# Side-chain replacements in a minibinder against an XRE family regulator

The binder covered a largely helical surface of its target, an XRE family transcriptional regulator from Bacillota, where aromatic and aliphatic side chains lay among charged and polar ones. All structures and changes in binding described here were predicted by computation, and none was measured.

Target sequence: MHLRFIFEALSDLNAPGEYMRYYRQLRGLTTRQLAEKLNIVPATVLAYEQGRFPIPYDIAVLLAEELQISESLLFDDFCVFISAPYTKLLHTVRKSYGLSQIDFAEKADISPSIYAKWESGSRRPSRKMYQQLKAIYSEI

Starting binder, 67 residues: HENVEGLRLYLAFLRPVIAKAKEQNGGKTLAPEARKHLLEFIESLRRWYPSPEGQALIDEVERIIRQ

Backbone model:
């Protein structure tokens, strides 16, 4: 009975912050204790758990380790994108539109020099820039 | 457990990308290089979404890539 309710409550979760809170509590950690492990402030832990801010990729990786859970519970679509071979995806997408790096970047309202660094892998896209990519893909 | 809603949104985002790539290759299939890279990408997602629901979503997109 008791374990069944725990599993049913877990099955109702569908956001990274909800999994973060659930497993933090399951591990017996306060927000303060978790914040210390992550080298952030407790208010930030609460903000992530409440869904007020997306969990940064590097923090989500550390959280998965600290809470002993799969990264997939904490990864949103941006984190999945960053963890995948996105440089090859970007190249393939641009080629599918028949565009040079410069022309594609300008069409997407992204600096061509910054976009070139994303395709080469020398710089990771920010969440803001990822949202711009998503917007242009939806319009095309 | 995994974030299936995030996956669903992301795969819905990829469908027009795949369709456009087919158009650039004559309308029905992907060019071999594009297919290889898209398959590598979609395969990388499987470890993050082990549930039957997550795998089924990825399988459907893979089928479209392989058409």
């Amino acid at each position: 009975m008791h374990l069944r309710f725990i599993f049913e409550a877990l099955s109702d979760l569908n956001a990274p912050g909800e999994y973060m809170r659930y497993y933090r509590q399951l591990r017996g950690l306060t927000t303060r204790q978790l914040a210390e492990k992550l080298n952030i402030v407790p208010a930030t832990v609460l903000a992530y758990e409440q869904g007020r801010f997306p969990i940064p990729y590097d923090i989500a990786v550390l959280l998965a380790e600290e809470l002993q859970i799969s990264e997939s519970l904490l990864f949103d679509d941006f984190c999945v994108f960053i963890s995948a071979p996105y440089t090859k995806l970007l190249h393939t997408v641009r080629k599918s539109y028949g565009l040079s790096q410069i022309d594609f970047a300008e069409k997407a309202d992204i600096s061509p020099s910054i976009y070139a660094k994303w395709e080469s892998g020398s710089r990771r896209p920010s969440r803001k820039m990822y949202q711009q990519l998503k917007a242009i893909y939806s319009e095309i | 457990h995994e974030n299936v809603e995030g996956l669903r949104l992301y795969l819905a985002f990829l469908r027009p990308v795949i369709a456009k790539a087919k158009e650039q290759n004559g309308g029905k299939t992907l060019a071999p290089e594009a297919r290889k890279h898209l398959l590598e990408f979609i395969e990388s997602l499987r470890r993050w979404y082990p549930s039957p629901e997550g795998q089924a979503l990825i399988d459907e997109v893979e089928r479209i890539i392989r058409q």

On the binder's first helix, Y10 lay against target D77, F81 and Y130, F13 against target Y137, and V17 against target V93, while K20 and Q24 reached target S96. On the second helix, H37, L38, E40 and F41 covered the target from A84 to T92, and W48 met target E71, S72 and F75.

Each variant was made from, and compared with, the current lead, meaning the best design up to that point. Replacements always refer to the binder.

## Variant 1: H1T and W48K

H1, at the binder's N-terminus, grazed target Y19, S72 and L73, while W48 rested on target E71, S72 and F75. Relative to the current lead, the pair was predicted to be detrimental to binding. The variant could not be placed reliably on the target, so its contacts were unknown.

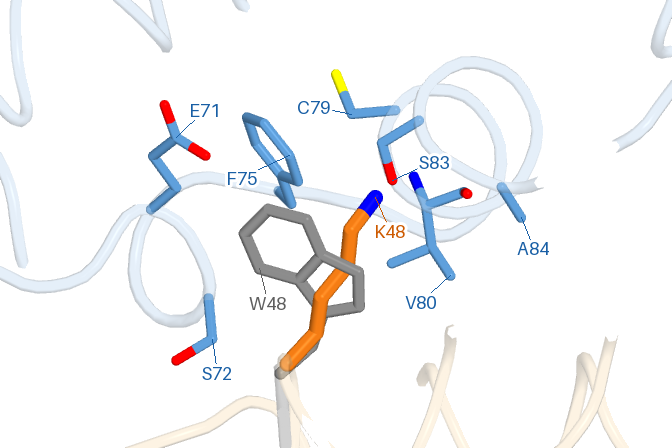
W48K is overlaid on the earlier pose near target E71, S72 and F75, with the old side chain gray, the new one orange and target residues blue. In every panel, a dashed line is a polar contact in that particular model; the text follows the consensus of the predictions, so the two can differ.

## Variant 2: F13M and W48R

Both replacements removed aromatic rings, that of F13 from target Y137 and that of W48 from target E71, S72 and F75. Modelled with the target, the variant seemed a weaker binder. Its position was uncertain; lost aromatic packing was a plausible cause, but neither replacement was isolated.

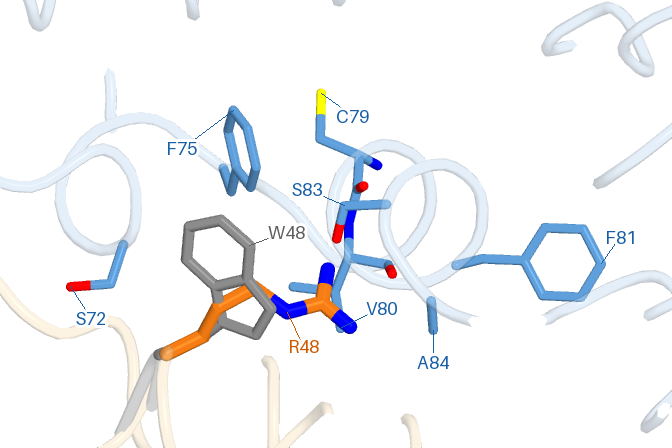
W48R is overlaid on the earlier pose beside target S72, F75 and V80.

## Variant 3: L38Y

L38, on the binder's second helix, sat against target T92. Compared with the current lead, L38Y was predicted to lose on binding. No dependable complex emerged, although the larger, more polar tyrosine may have fitted poorly in the space leucine had filled.

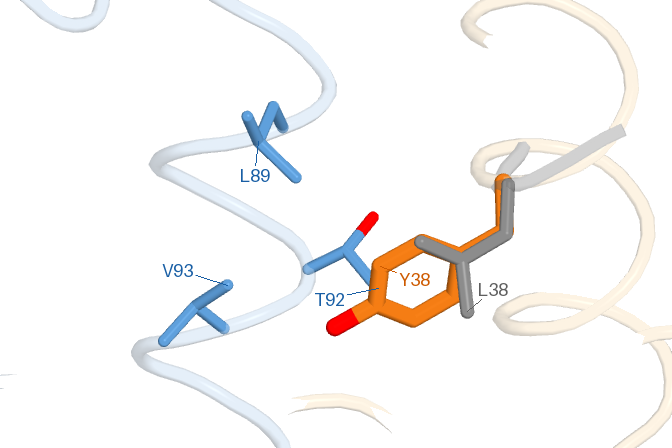
L38Y is shown with target L89, T92 and V93.

## Variant 4: H1N and E40K

H1 lightly touched target Y19, S72 and L73, and E40 formed a salt bridge with target K88. The replacements were expected to harm binding relative to the current lead. The geometry was unresolved, but lysine at position 40 would probably turn an attraction into a repulsion.

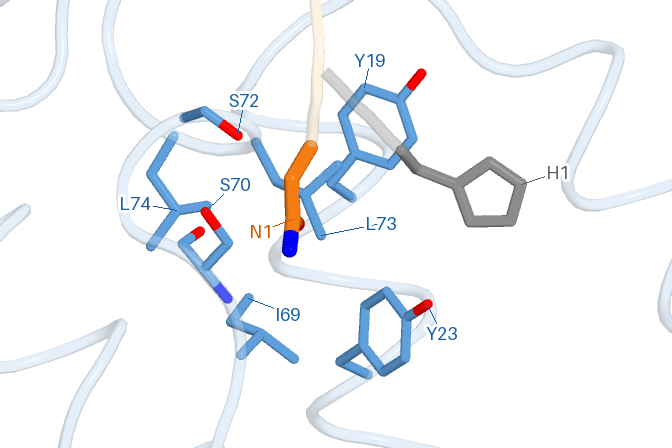
H1N is overlaid on the earlier pose near target Y19, S72 and L73.

## Variant 5: H37D and W48R

H37 leaned on target K88 and hydrogen-bonded to target T92, while W48 covered target E71, S72 and F75. In the model, this variant appeared to bind more weakly and had no well-defined placement. Aspartate, although opposite in charge to target K88, may have been too short to reproduce the histidine's contacts.

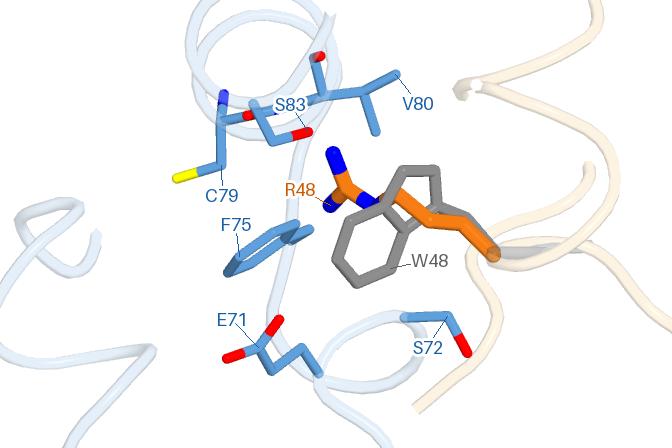
W48R is overlaid on the earlier pose near target E71, F75 and S83.

## Variant 6: V17R

V17, on the binder's first helix, made a hydrophobic contact with target V93. Against the current lead, V17R lost on predicted binding. The new contacts could not be established, but a long, charged side chain probably suited this nonpolar spot poorly.

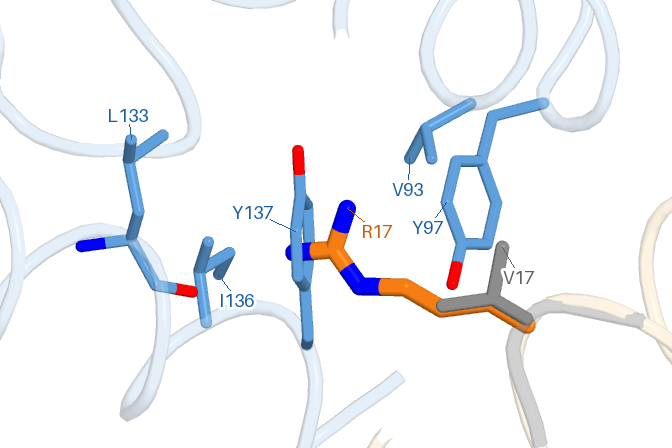
V17R is overlaid on the earlier pose among target V93, Y97, L133 and Y137.

## Variant 7: N3L and F13T

The binder's loop residue N3 had no consistent partner, whereas F13 lay on target Y137. The pair was computed to be detrimental to binding and gave no trustworthy arrangement. Small, polar threonine may have been a poor substitute for the broad face of phenylalanine.

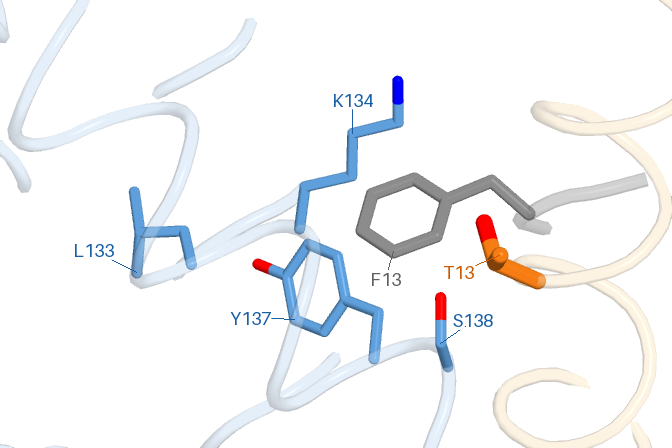
F13T is shown with target L133, K134, Y137 and S138.

## Variant 8: L14A and E40Y

L14 brushed target L89, and E40 paired with target K88. The modelled variant was seemingly a weaker binder, of uncertain orientation. Tyrosine removed the charge needed for the salt bridge and alanine removed hydrophobic bulk, so either could have contributed.

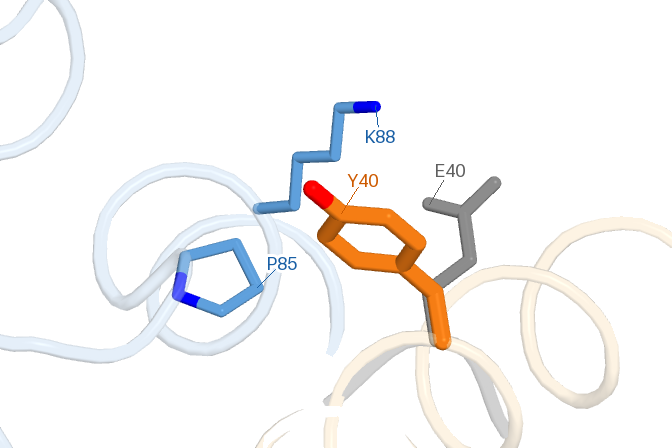
E40Y is overlaid on the earlier pose beside target P85 and K88.

## Variant 9: L14F and L38F

L14 made marginal contact with target L89, and L38 rested on target T92. The double replacement was expected to lose to the current lead on binding. Without a reliable complex, crowding by the rigid rings was only a possibility. The starting design remained the current lead.

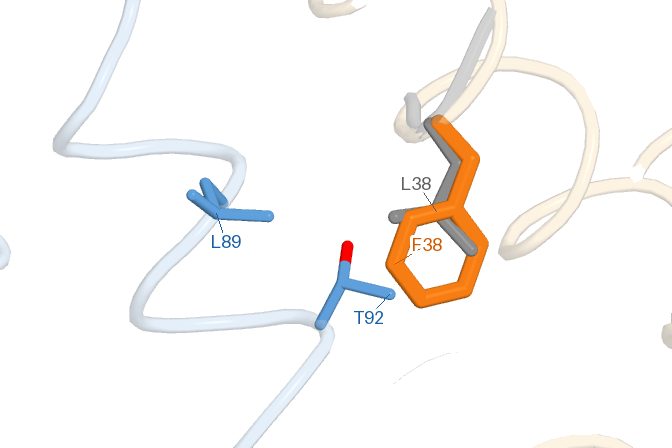
L38F is overlaid on the earlier pose next to target L89 and T92.

## Variant 10: H1Q and P16R

H1 only skimmed target Y19, S72 and L73, and P16, within the binder's first helix, had no lasting target contact. Relative to the current lead, the pair was predicted to be highly beneficial for binding, and both replacements were carried forward.

Q1 settled against target L10 and L73, and R16 against target Y137. The unchanged binder residue N3 now met target Y19 and hydrogen-bonded to the target backbone at N14 and L73, although W48 gave up its packing on target S72 and F75. Glutamine may have helped seat the N-terminal loop, while removing proline, which lacks a backbone hydrogen-bond donor, may have steadied the helix. Their contributions could not be separated.

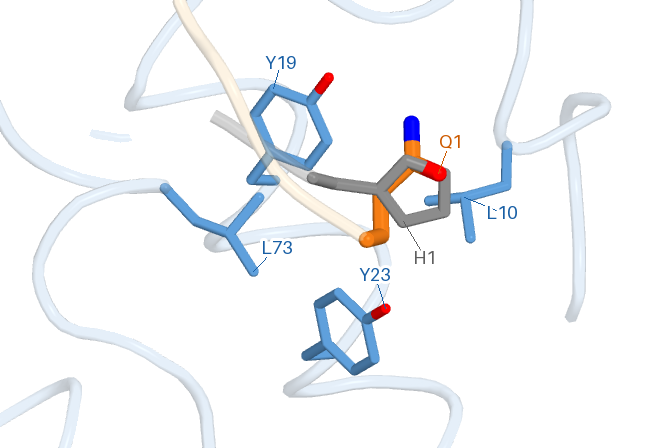
H1Q is shown with target L10, Y19, Y23 and L73.

## Variant 11: F13I and E33D

In the current lead, F13 nestled among target Y130, L133, K134 and Y137, while E33 grazed target H91. Modelled in complex, the variant seemed a far weaker binder.

I13 retained only target Y137, and D33 had no stable partner. Elsewhere, Q1 lost target L73, N3 its hydrogen bond to target N14, and Y10 its contact with target L89. Branched isoleucine probably could not span the patch that the ring had covered, consistent with the earlier variants carrying methionine or threonine there.

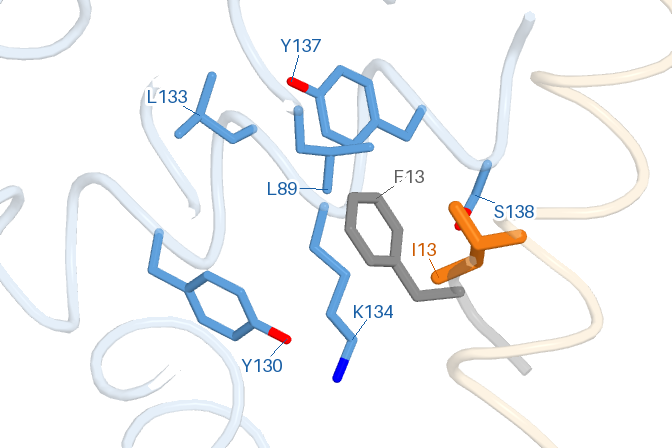
F13I is shown among target Y130, L133, K134 and Y137.

## Variant 12: G6N and Y49H

G6 lay just within reach of target F75, D76, D77 and V80, and the binder's loop residue Y49 rested on target S72. Against the current lead, the pair lost heavily on predicted binding. No clear binding mode was found; asparagine may have needed room that glycine did not, or histidine may have packed less well than tyrosine.

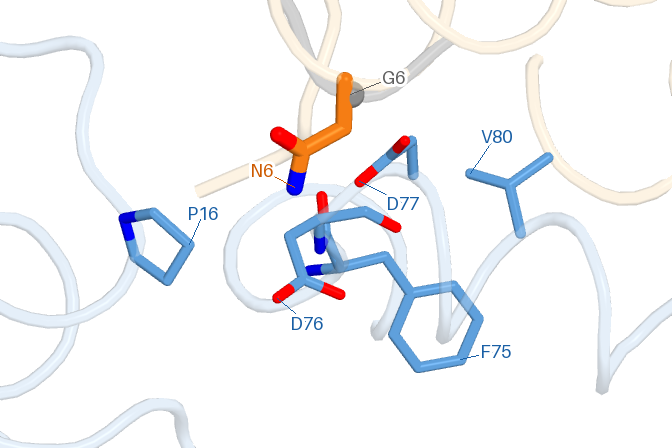
G6N is overlaid on the earlier pose near target F75, D76, D77 and V80.

## Variant 13: E2R and L14M

E2 had glancing contacts with target Y19, S72 and L73, as L14 did with target L89. The replacements were computed to be strongly detrimental to binding.

R2 held no regular contact, and M14 still only brushed target L89. Q1 lost target L10, N3 its hydrogen bond to target N14, and F13 its contact with target Y130. The small local changes did not explain these wider losses.

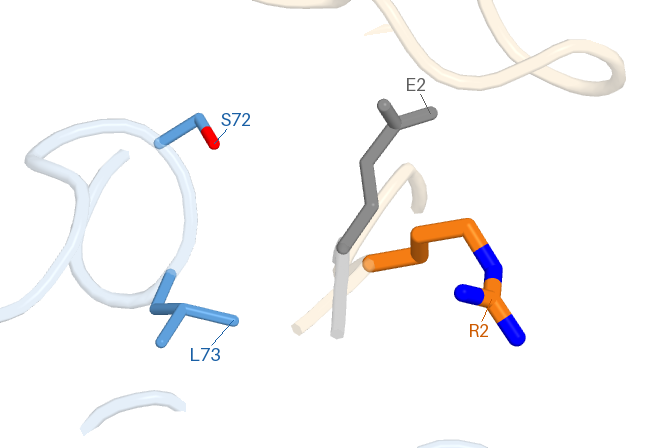
E2R is shown with target S72 and L73.

## Variant 14: A21S and Y49M

A21 scarcely reached target S96, and Y49 lay against target S72. As modelled, the variant appeared to bind much more weakly and could not be positioned with confidence. It shared the loss of Y49 with variant 12, suggesting a role for that tyrosine without isolating one.

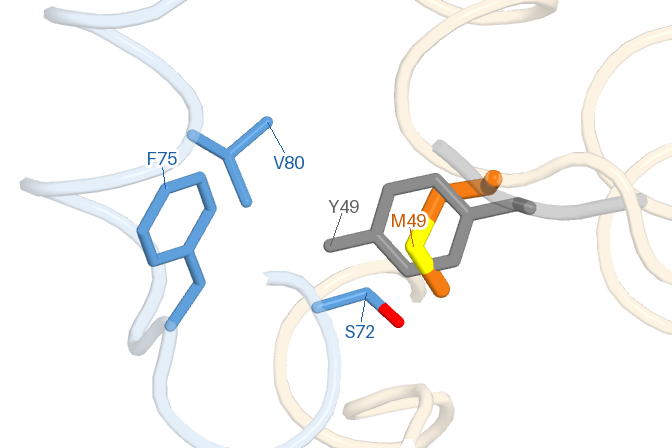
Y49M is overlaid on the earlier pose beside target S72, F75 and V80.

## Variant 15: Q1R

The binder's Q1 was tucked against target L10 and L73. Against the current lead, Q1R was predicted to lose on binding by a wide margin. Its contacts were undetermined, but arginine's extra length and charge probably suited these leucines less well than neutral glutamine.

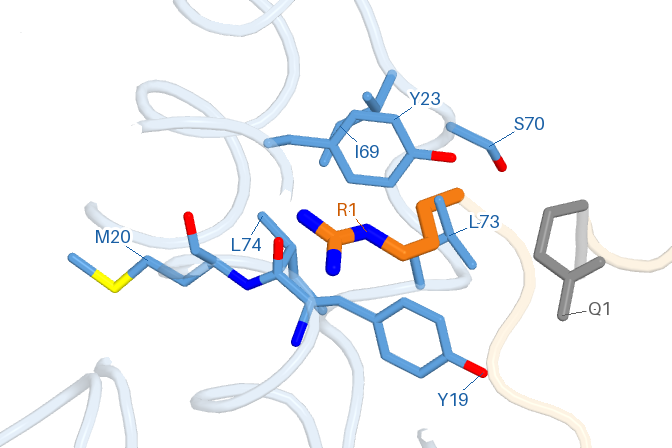
Q1R is overlaid on the earlier pose near target Y19, Y23 and L73.

## Variant 16: L9F and E40K

L9 lay against target D77, and E40 formed its salt bridge with target K88. The pair was expected to be very harmful to binding, and no credible complex resulted. Charge reversal opposite target K88 was again a plausible cause, although added bulk at position 9 could also have mattered.

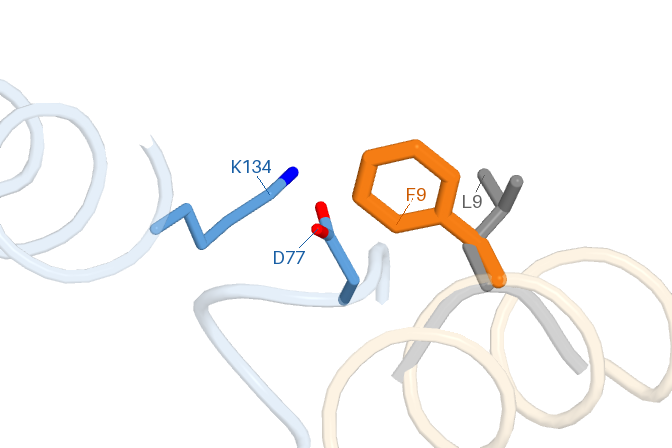
L9F is overlaid on the earlier pose with target D77 and K134.

## Variant 17: K20R and W48R

K20 contacted target S96, Y97, Y137 and I140, while W48 lay on target E71 and made a backbone hydrogen bond to target S72. Modelled with the target, the variant seemed a stronger binder, and it became the current lead.

R20 stayed on target S96 and Y97, while R48 formed a salt bridge with target E71 and touched target S83. N3 exchanged its hydrogen bond to target L73 for one to target S72; F13 lost target L133, and L38 lost target T92. The new charge pair may have outweighed those losses. However, W48R had also appeared in two variants predicted to bind more weakly, so its partners there may have masked a benefit, or the gain here depended on K20R or the replacements already kept.

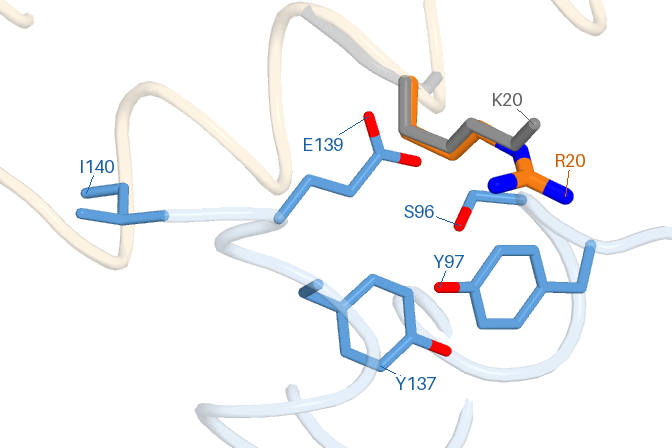
K20R is shown with target S96, Y97, Y137 and I140.

## Variant 18: A21G and E40A

In the current lead, A21 only grazed target S96, and E40 only grazed target K88. The pair lost badly on computed binding, leaving the placement unclear. Such light contacts did not explain so large an effect, though glycine may have loosened the helix and alanine removed a charge that could attract at a distance.

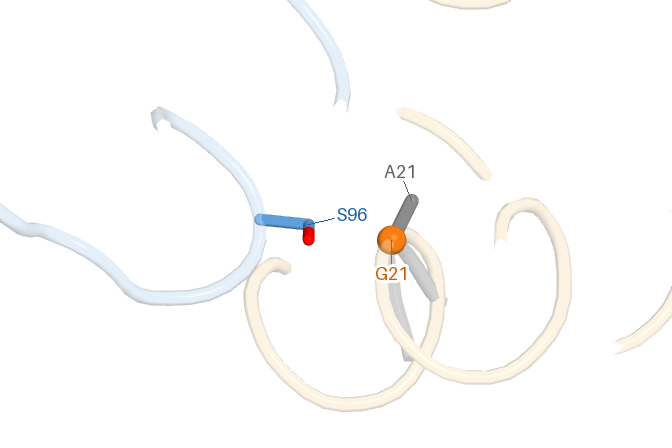
A21G is overlaid on the earlier pose beside target S96.

## Variant 19: F41V

F41, on the binder's second helix, pressed against target A84, P85 and L89. Relative to the current lead, F41V was predicted to be highly beneficial for binding, and it was kept.

V41 touched the same residues only lightly. However, F13 regained target L133, V17 reached target L89 and H37 met target H91, while Y10 lost target D77. The bulky ring may have propped the surfaces apart, so that a smaller side chain let both helices seat better.

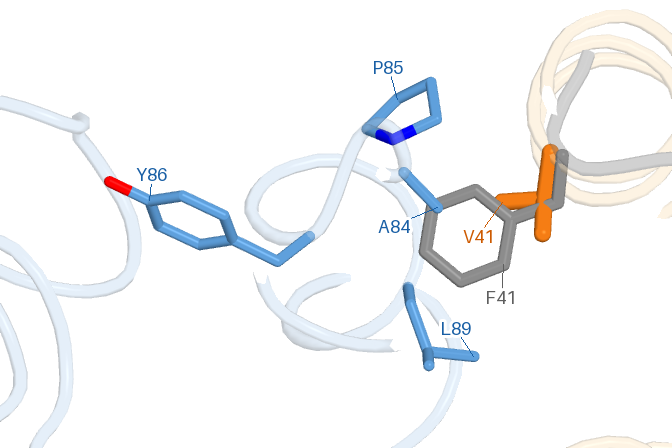
F41V is shown with target A84, P85, Y86 and L89.

## The design with H1Q, P16R, K20R, F41V and W48R

Variant 19 was the best design overall. It was predicted to bind far better than the starting design, and its interface was modelled with confidence.

Final sequence: QENVEGLRLYLAFLRRVIARAKEQNGGKTLAPEARKHLLEVIESLRRRYPSPEGQALIDEVERIIRQ

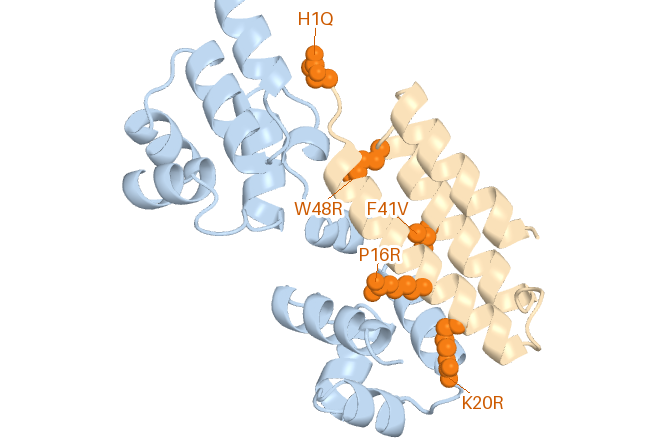
The whole final complex is shown with the target pale blue, the binder pale orange and the side chains that differ from the start as orange spheres.

## What this target wants from a binder

The predictions favored a hydrophobic center on the binder's first helix: Y10 against target V80, F81 and L89, an aromatic F13 against target L89, Y130, L133, K134 and Y137, and a compact V17 beside target V93. On the second helix they favored modest aliphatic side chains, with leucine at 38 and valine at 41. F41V was the only gain traced to a single replacement.

Around this center, they favored complementary charges, with E40 opposite target K88 and R48 opposite target E71, and the long side chains of R16 on target Y137 and R20 on target S96 and Y97. At the N-terminus, the neutral amides Q1 and N3 suited the surface around target L73, with N3 supplying hydrogen bonds.

The clearest things to avoid were arginine at 1 or 17, tyrosine at 38 and phenylalanine at 41. Paired replacements also argued, less directly, against giving up the ring at 13, the negative charge at 40, the alanine at 21 or the tyrosine at 49.